User: The target is 7-cyano-7-deazaguanine synthase from Anaeromyxobacter dehalogenans: MAKATSEARRAVVLLSGGLDSSTCLAVARAEGLEAHCLSVDYGQRHKGELARARRIARALGAAGHRVVKVDLSAFGGSALTDAAIAVPKGRSEARMARDIPVTYVPARNTVMLSLALAHAEVIGAEQIFVGVNAIDYSGYPDCRPAFLHAFERLAKVATRAGVEGHPLRIRAPLLRLSKAGIVRLGTKLGVPYRMTLSCYDPIRGRACGRCDACSLRRKGFAEAGVQDPTQYAK

The starting binder is a nanobody: EVQLVESGGGVVQPGGSLRLSCAASGFTDDLFVDAWYRQAAGIERELIASIIIDILTNYVDSVKGRFTISRDNSENTMYLQMNSLRAEDTGLYYCARKPIFRSDYQYWGQGTLVTVSS

This is the structural model for those sequences.
């Protein structure tokens, strides 16, 4: 008996409303998967991304979208969750490659993947898509291949599907792409980049233009030869 | 009229290499997902590699690190480079193409036979 084609092809897609996660959703859809988006409100200072995530999920044809709240801001220690910590601006590529910046949120991807794992088990999805990128010059530990492999091993032993020989797969399709490569791919896939926001420190809903995320995004559009649709504050 | 035609199959020793080609004709753009499927005797076809446009590749675990899919849009040809071949790689190899966002592959080649034997 051939495998049931449509019902066995569900995926959970972690969706933040940024450039990378939106492109990752488009990739899951391009593969013909039924995409169930999961957005996590983890206590980030700037919550406009969640509203953008909803619009992006609809525009890219997601089958559903769930928002789960987990308050990581209670721990502090990141510029993205603690207003007392300034978001770094104007960092060079060399410095981004050398240091883990204060915008790193401790254990964020571990928490997000764990929530995605729970959701995947409930809906019978066999794949989880995460928009991590190894070209990130700041080097967040929870965006590296070693982390993803470790989490996949955890999923194998921690789920019914894994114990029964059908382990969940962690998909990171953008991992080896430059930001320019991501922009070229997403443009061809119809990702509405105008709707996305990648900035760590937006000003009245506009990108600040100077944080690590803005710098990488601007470079990505420039190198891809694609008009940058981002609305910058300055 | 659209068409996919495979070539490059043959007999090879374990540990050897082959390169399969799939020539595409009649298509007017590059907005497709291309794939290679493999069918061993008595088993249904299995997806082994895919490429979205000419950018993003995906592989099943059994071929990862040994096989490479690629696409040359200027020649309208996709490729499967197969290295470190094993006996279990024996089978008919099909190229397939679908418009992006379709769940099913609409276009298929005729298949090319790969035999890995001493």

Where does it sit?

Reply: Its CDR2 and CDR3 loops cover helical surface around target Ala30 and Leu185. In CDR2, Ile52 meets target Ala30, Ile53 meets Lys188, and Ile55 and Leu56 share Leu185, while Asn58 hydrogen-bonds to Arg171 on a target strand. In CDR3, Ile100 and Phe101 lie against target Leu189.

Numbering is sequential along each chain, not an antibody scheme. All structures and binding outcomes here come from computation, not experiment.

User: What do I55D, F101Y and R102N do in the first trial?

Reply: The design ranks far worse, with no reliable placement. Binder Ile55 originally covers target Leu185, and Phe101 covers Arg29, Ala30 and Leu189. Added polarity may suit those leucines poorly, but no single mutation can be blamed.

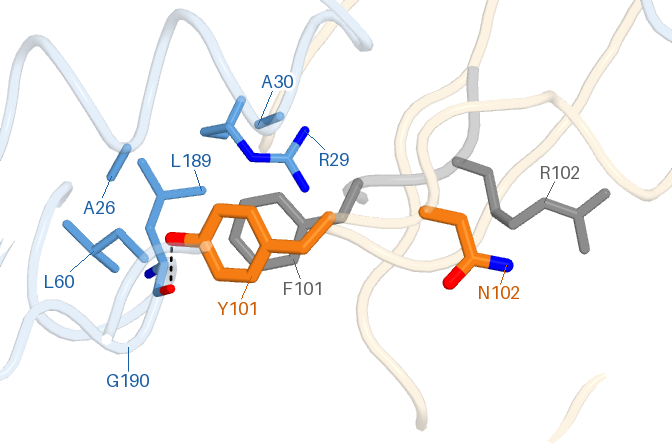
F101Y and R102N near target Arg29, Ala30 and Leu189, with old side chains gray, new ones orange and target residues blue. These views use one predicted model apiece and draw its polar contacts as dashes; some don't hold up in repeat predictions, and the text doesn't count them.

User: What about L56W?

Reply: Predicted affinity decreases sharply. Binder Leu56 fits among target Val27, Pro173 and Leu185, whereas tryptophan leaves the pose uncertain, perhaps because its double ring is too large.

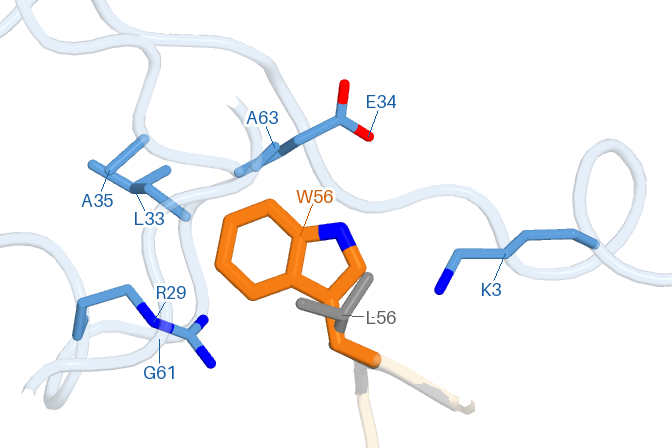
L56W near target Arg29, Leu33 and Glu34, with the old binder overlaid on the new pose.

User: And I52F, I55M and L56M?

Reply: The ranking hardly moves, although the pose differs. Binder residue 52 switches from target Ala30 to Glu31, residue 55 leaves Leu185, and Met56 lies against Arg169 and Arg171.

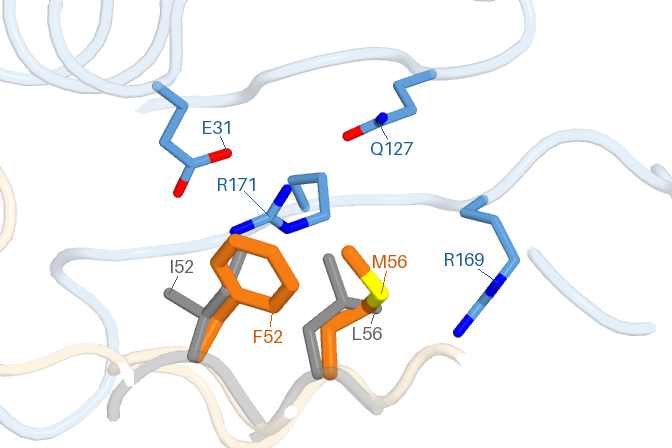
L56M and I52F near target Glu31, Arg169 and Arg171, with the old binder overlaid on the new pose.

User: How do N58Y, K98H and S103K fare?

Reply: Predicted affinity is about the same. In a shifted pose, binder Tyr58 rests against target Arg171 instead of hydrogen-bonding, and His98 loses lysine's bond to the Ala30 backbone. A new salt bridge from binder Glu44 to target Arg9 may compensate.

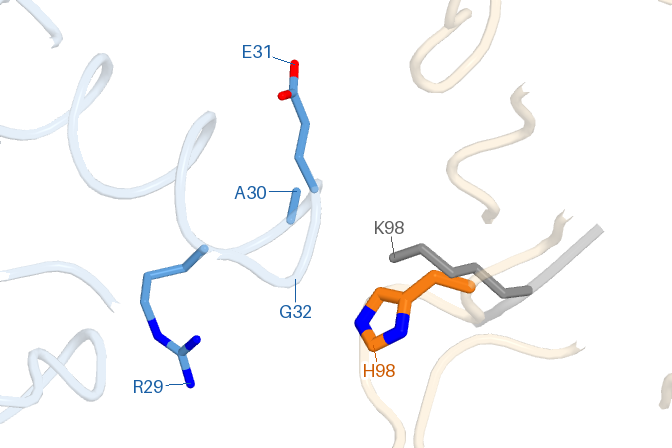
K98H near target Arg29, Ala30 and Glu31.

User: What does L56V do?

Reply: It is predicted to boost binding greatly, and this replaces the start as the working design. Binder Val56 keeps target Pro173 and Leu185 but releases Val27. Binder Ile52 gains contact with target Glu31, Asn58 settles against Arg171, and Lys98 moves its hydrogen bond from the backbone of Ala30 to that of Glu31. The shorter side chain may let its neighbors seat better.

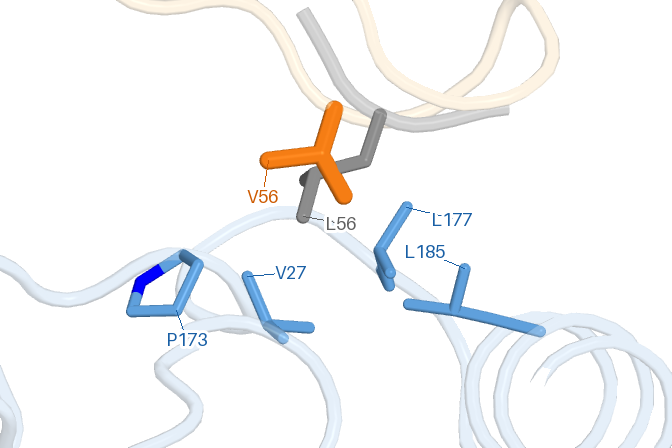
L56V among target Val27, Pro173, Leu177 and Leu185.

User: And F101Q?

Reply: It ranks about level with the working design. Binder Gln101 loses phenylalanine's contacts with target Arg29 and Ala30, including a backbone hydrogen bond. The pose shifts, and new contacts, such as binder Ile52 with target Val27, may offset that.

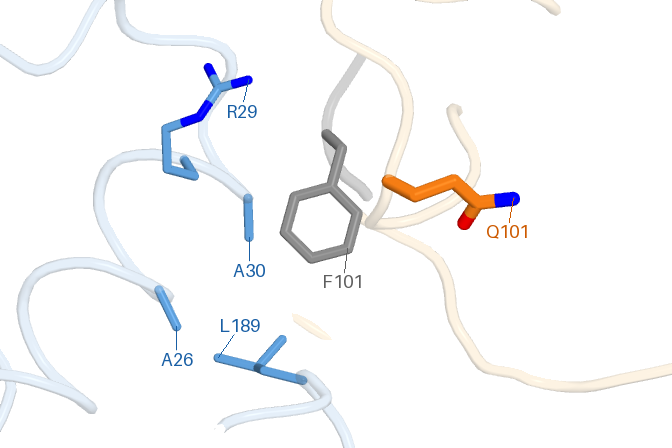
F101Q near target Arg29, Ala30 and Leu189.

User: What about I53K, N58K and I100L?

Reply: By the model, this design is far less likely to bind, and its placement is unresolved. Binder Ile53 and Asn58 lie against target Lys188 and Arg171, so the new lysines may meet charge repulsion. The mutation beside target Ala30, I100L, could also contribute.

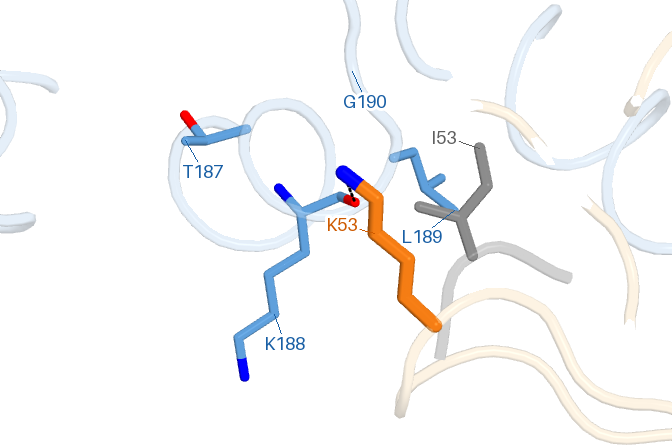
I53K near target Lys188 and Leu189, with the old binder overlaid on the new pose.

User: How does V56Y fare?

Reply: It ranks far worse. Binder Tyr56 touches target Val27 and Pro173 and hydrogen-bonds to Glu31 and Arg171, but the contacts that binder Ile52, Asn58 and Lys98 gain with valine all disappear. The ring seems to make its own bonds at its neighbors' expense.

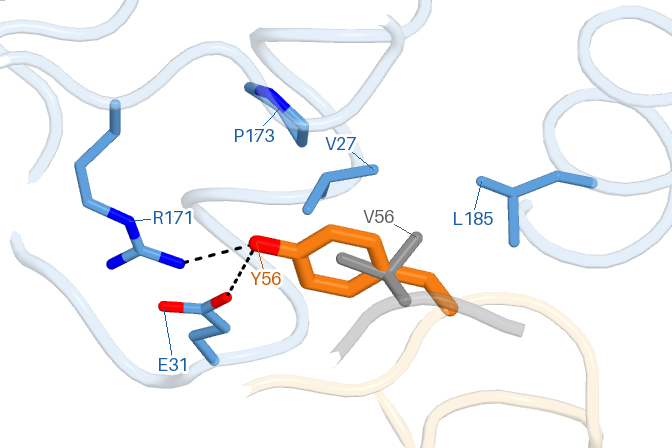
V56Y among target Val27, Glu31, Arg171 and Pro173.

User: And D30Q, V56W and F101Q?

Reply: Together they are predicted to diminish binding greatly, leaving no dependable pose. Binder Asp30's salt bridge to target Lys188 is removed, as is the ring on Arg29 and Ala30. Tryptophan at binder position 56 is a plausible culprit, given its earlier result alone.

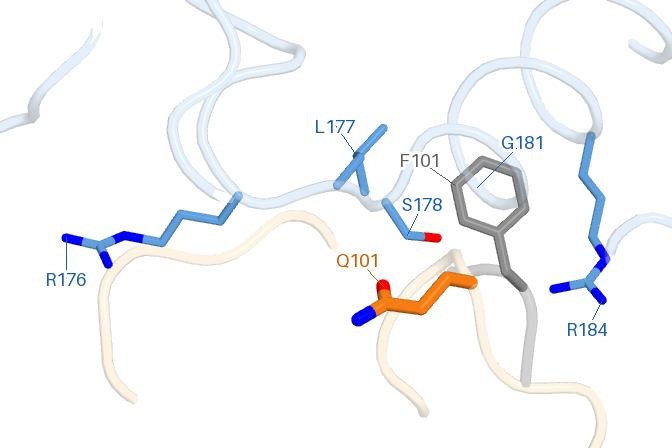
F101Q near target Arg176, Leu177 and Arg184, with the old binder overlaid on the new pose.

User: What do L31Q, I53Q and N58E do?

Reply: Predicted affinity decreases steeply, and the binder has no clear position. Glutamate might be expected to pair with target Arg171, yet no benefit shows. Losing binder Ile53's nonpolar contact with target Lys188 may matter more.

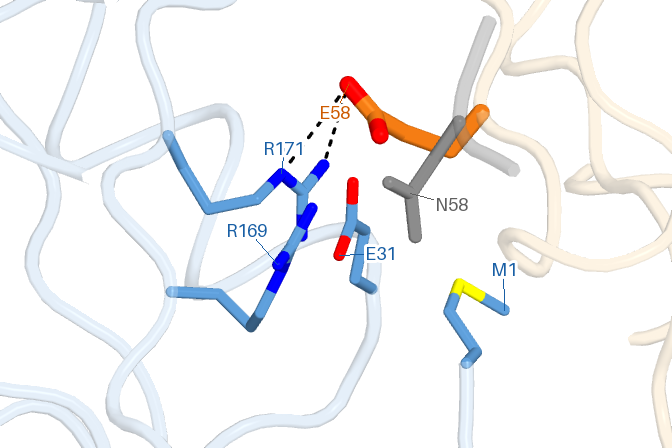
N58E near target Glu31, Arg169 and Arg171.

User: What about I100W?

Reply: The model makes binding much less likely. Binder Ile100 rests on target Ala30, while tryptophan yields no trustworthy pose, suggesting limited room against that helix.

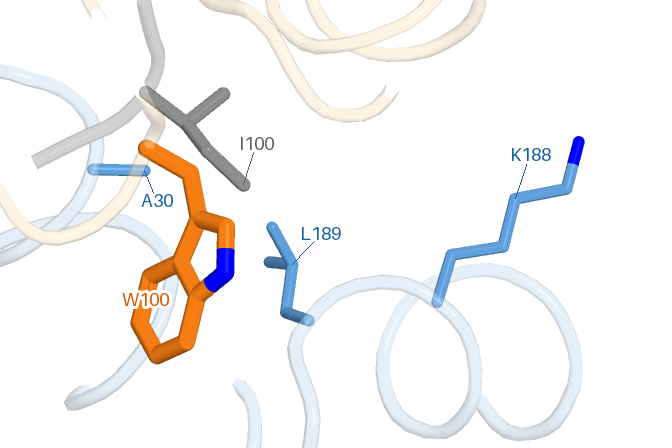
I100W near target Ala30, Lys188 and Leu189.

User: And the trial with I53N, K98D and F101L?

Reply: It ranks far worse, without a settled pose. The mutations alter three contacts at once: binder Ile53 with target Lys188, Lys98 with the Glu31 backbone, and Phe101 with Arg29 and Ala30. Aspartate cannot donate lysine's hydrogen bond and may repel Glu31, though its effect is not isolated.

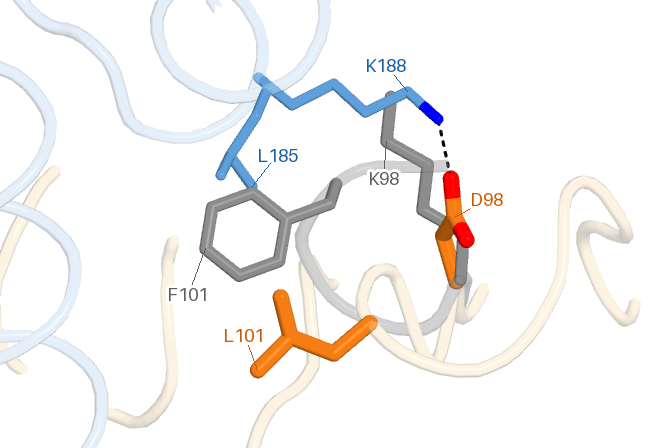
F101L and K98D with target Leu185 and Lys188, the old binder overlaid on the new pose.

User: How does I52Y fare?

Reply: It is predicted to diminish binding severely. Binder Ile52 sits against target Ala30 and Glu31, and the tyrosine variant cannot be placed reliably. Size alone may not explain this, since phenylalanine is tolerated here alongside other mutations in a different pose.

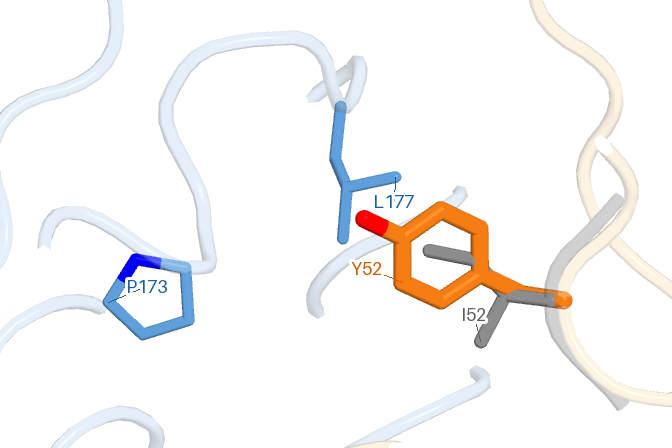
I52Y near target Pro173 and Leu177, with the old binder overlaid on the new pose.

User: What about I53L, I55V and I100V?

Reply: Predicted affinity increases, and all three join L56V in the working design. Binder Leu53 keeps target Lys188, Val100 keeps Ala30, and Val55 keeps Leu177 while releasing Leu185. Reshaping these side chains while keeping them nonpolar may ease the fit, but the contacts do not clearly explain the gain.

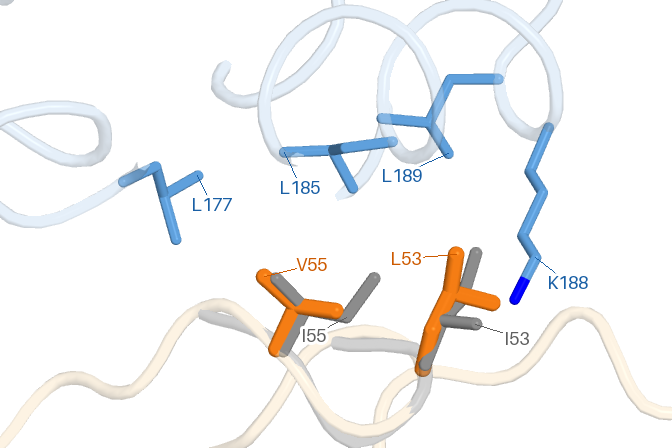
I53L and I55V near target Leu177, Leu185 and Lys188.

User: And I52L, F101G and R102K?

Reply: This ranks slightly better, and all three are carried forward. Binder Leu52 keeps target Ala30 and trades Glu31 for Val27 and Leu189, more natural partners for a hydrocarbon. Gly101 lacks the ring but preserves the backbone hydrogen bond to target Ala30, and Lys102, like arginine, only grazes Glu31 and Gly32. Leucine may take over some of the ring's role.

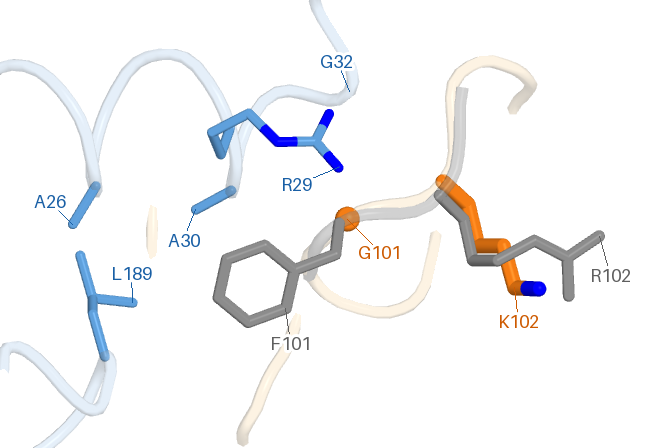
F101G and R102K near target Arg29, Ala30 and Gly32.

User: What do S103R, D104E and Y105F do?

Reply: They leave predicted binding essentially unchanged. Binder Arg103 reaches target Ala8 and hydrogen-bonds to the Ser6 backbone, while Glu104 skims Thr5 and Phe105 makes no lasting contact. These peripheral additions seem to count for little.

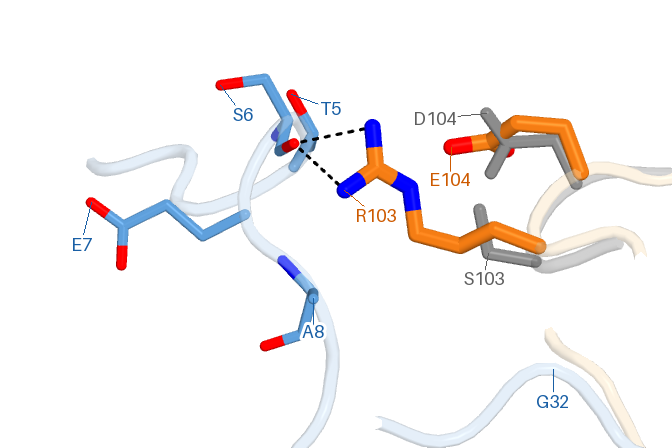
S103R and D104E near target Thr5, Ser6 and Ala8.

User: How about V55T, T57P and S103R?

Reply: By the model, binding is about as likely as before. Binder Thr55, similar to valine in shape, keeps the working design's contacts with target Leu177 and Leu185. Pro57 only brushes the target, and binder Arg103's backbone hydrogen bond to target Arg9 brings no evident gain.

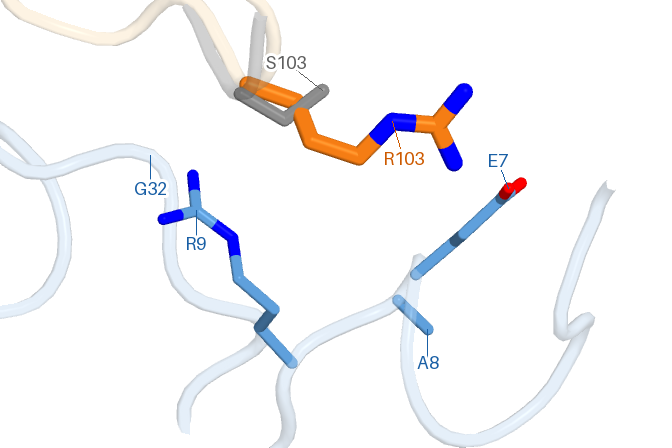
S103R near target Glu7, Ala8 and Arg9.

User: And G101F, K102R and Y105F?

Reply: The ranking stays about level. Binder Phe101 again covers target Arg29 and Ala30, but the backbone hydrogen bond exists with either residue, suggesting that the ring is dispensable here.

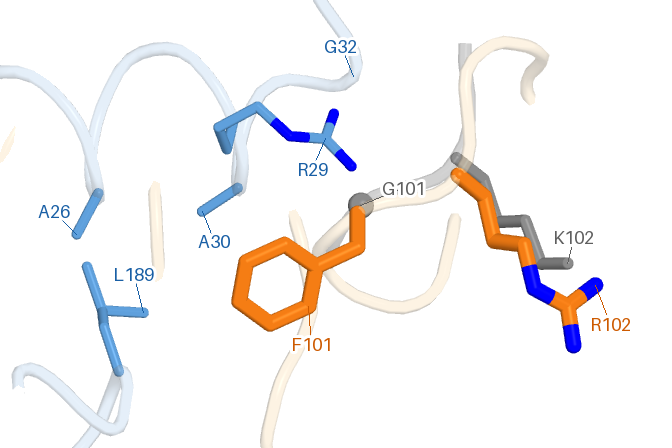
G101F and K102R near target Arg29, Ala30 and Gly32.

User: Which design ranks best overall?

Reply: The one carrying I52L, I53L, I55V, L56V, I100V, F101G and R102K ranks far better than the start, with a confidently predicted interface. Its sequence is: EVQLVESGGGVVQPGGSLRLSCAASGFTDDLFVDAWYRQAAGIERELIASILLDVVTNYVDSVKGRFTISRDNSENTMYLQMNSLRAEDTGLYYCARKPVGKSDYQYWGQGTLVTVSS

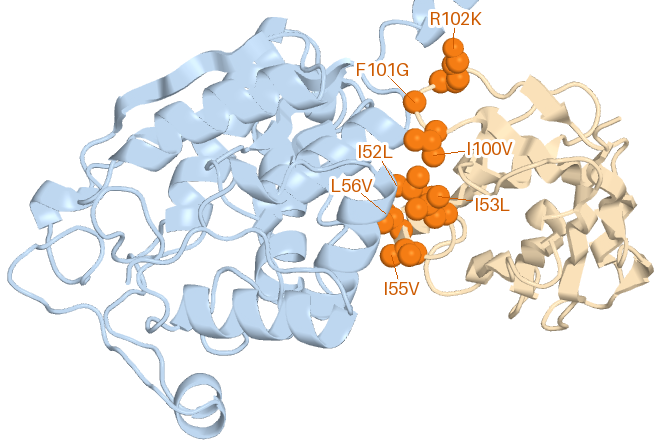
The final complex, with the target pale blue, the binder pale orange and mutated side chains as orange spheres.

User: What does this target want from a binder?

Reply: The predictions favor modest aliphatic side chains. The clearest case is binder Val56, beside target Val27 and Pro173. Supported only in groups are Leu52 against target Val27, Ala30 and Leu189, Leu53 along Lys188, Val55 on Leu177 and Leu185, and Val100 on Ala30.

Hydrogen bonds border this patch: binder Asn58 and the Tyr59 backbone engage target Arg169, while binder Lys98 and Gly101 hold the target backbone at Glu31 and Ala30. Position 101 appears to need no side chain in this setting.

The predictions disfavor large aromatics at binder position 56, tryptophan at 100 and tyrosine at 52. Less certainly, because the mutations come in combinations, they argue against polar residues at 53, charges at 55 or 58, and an acid at 98.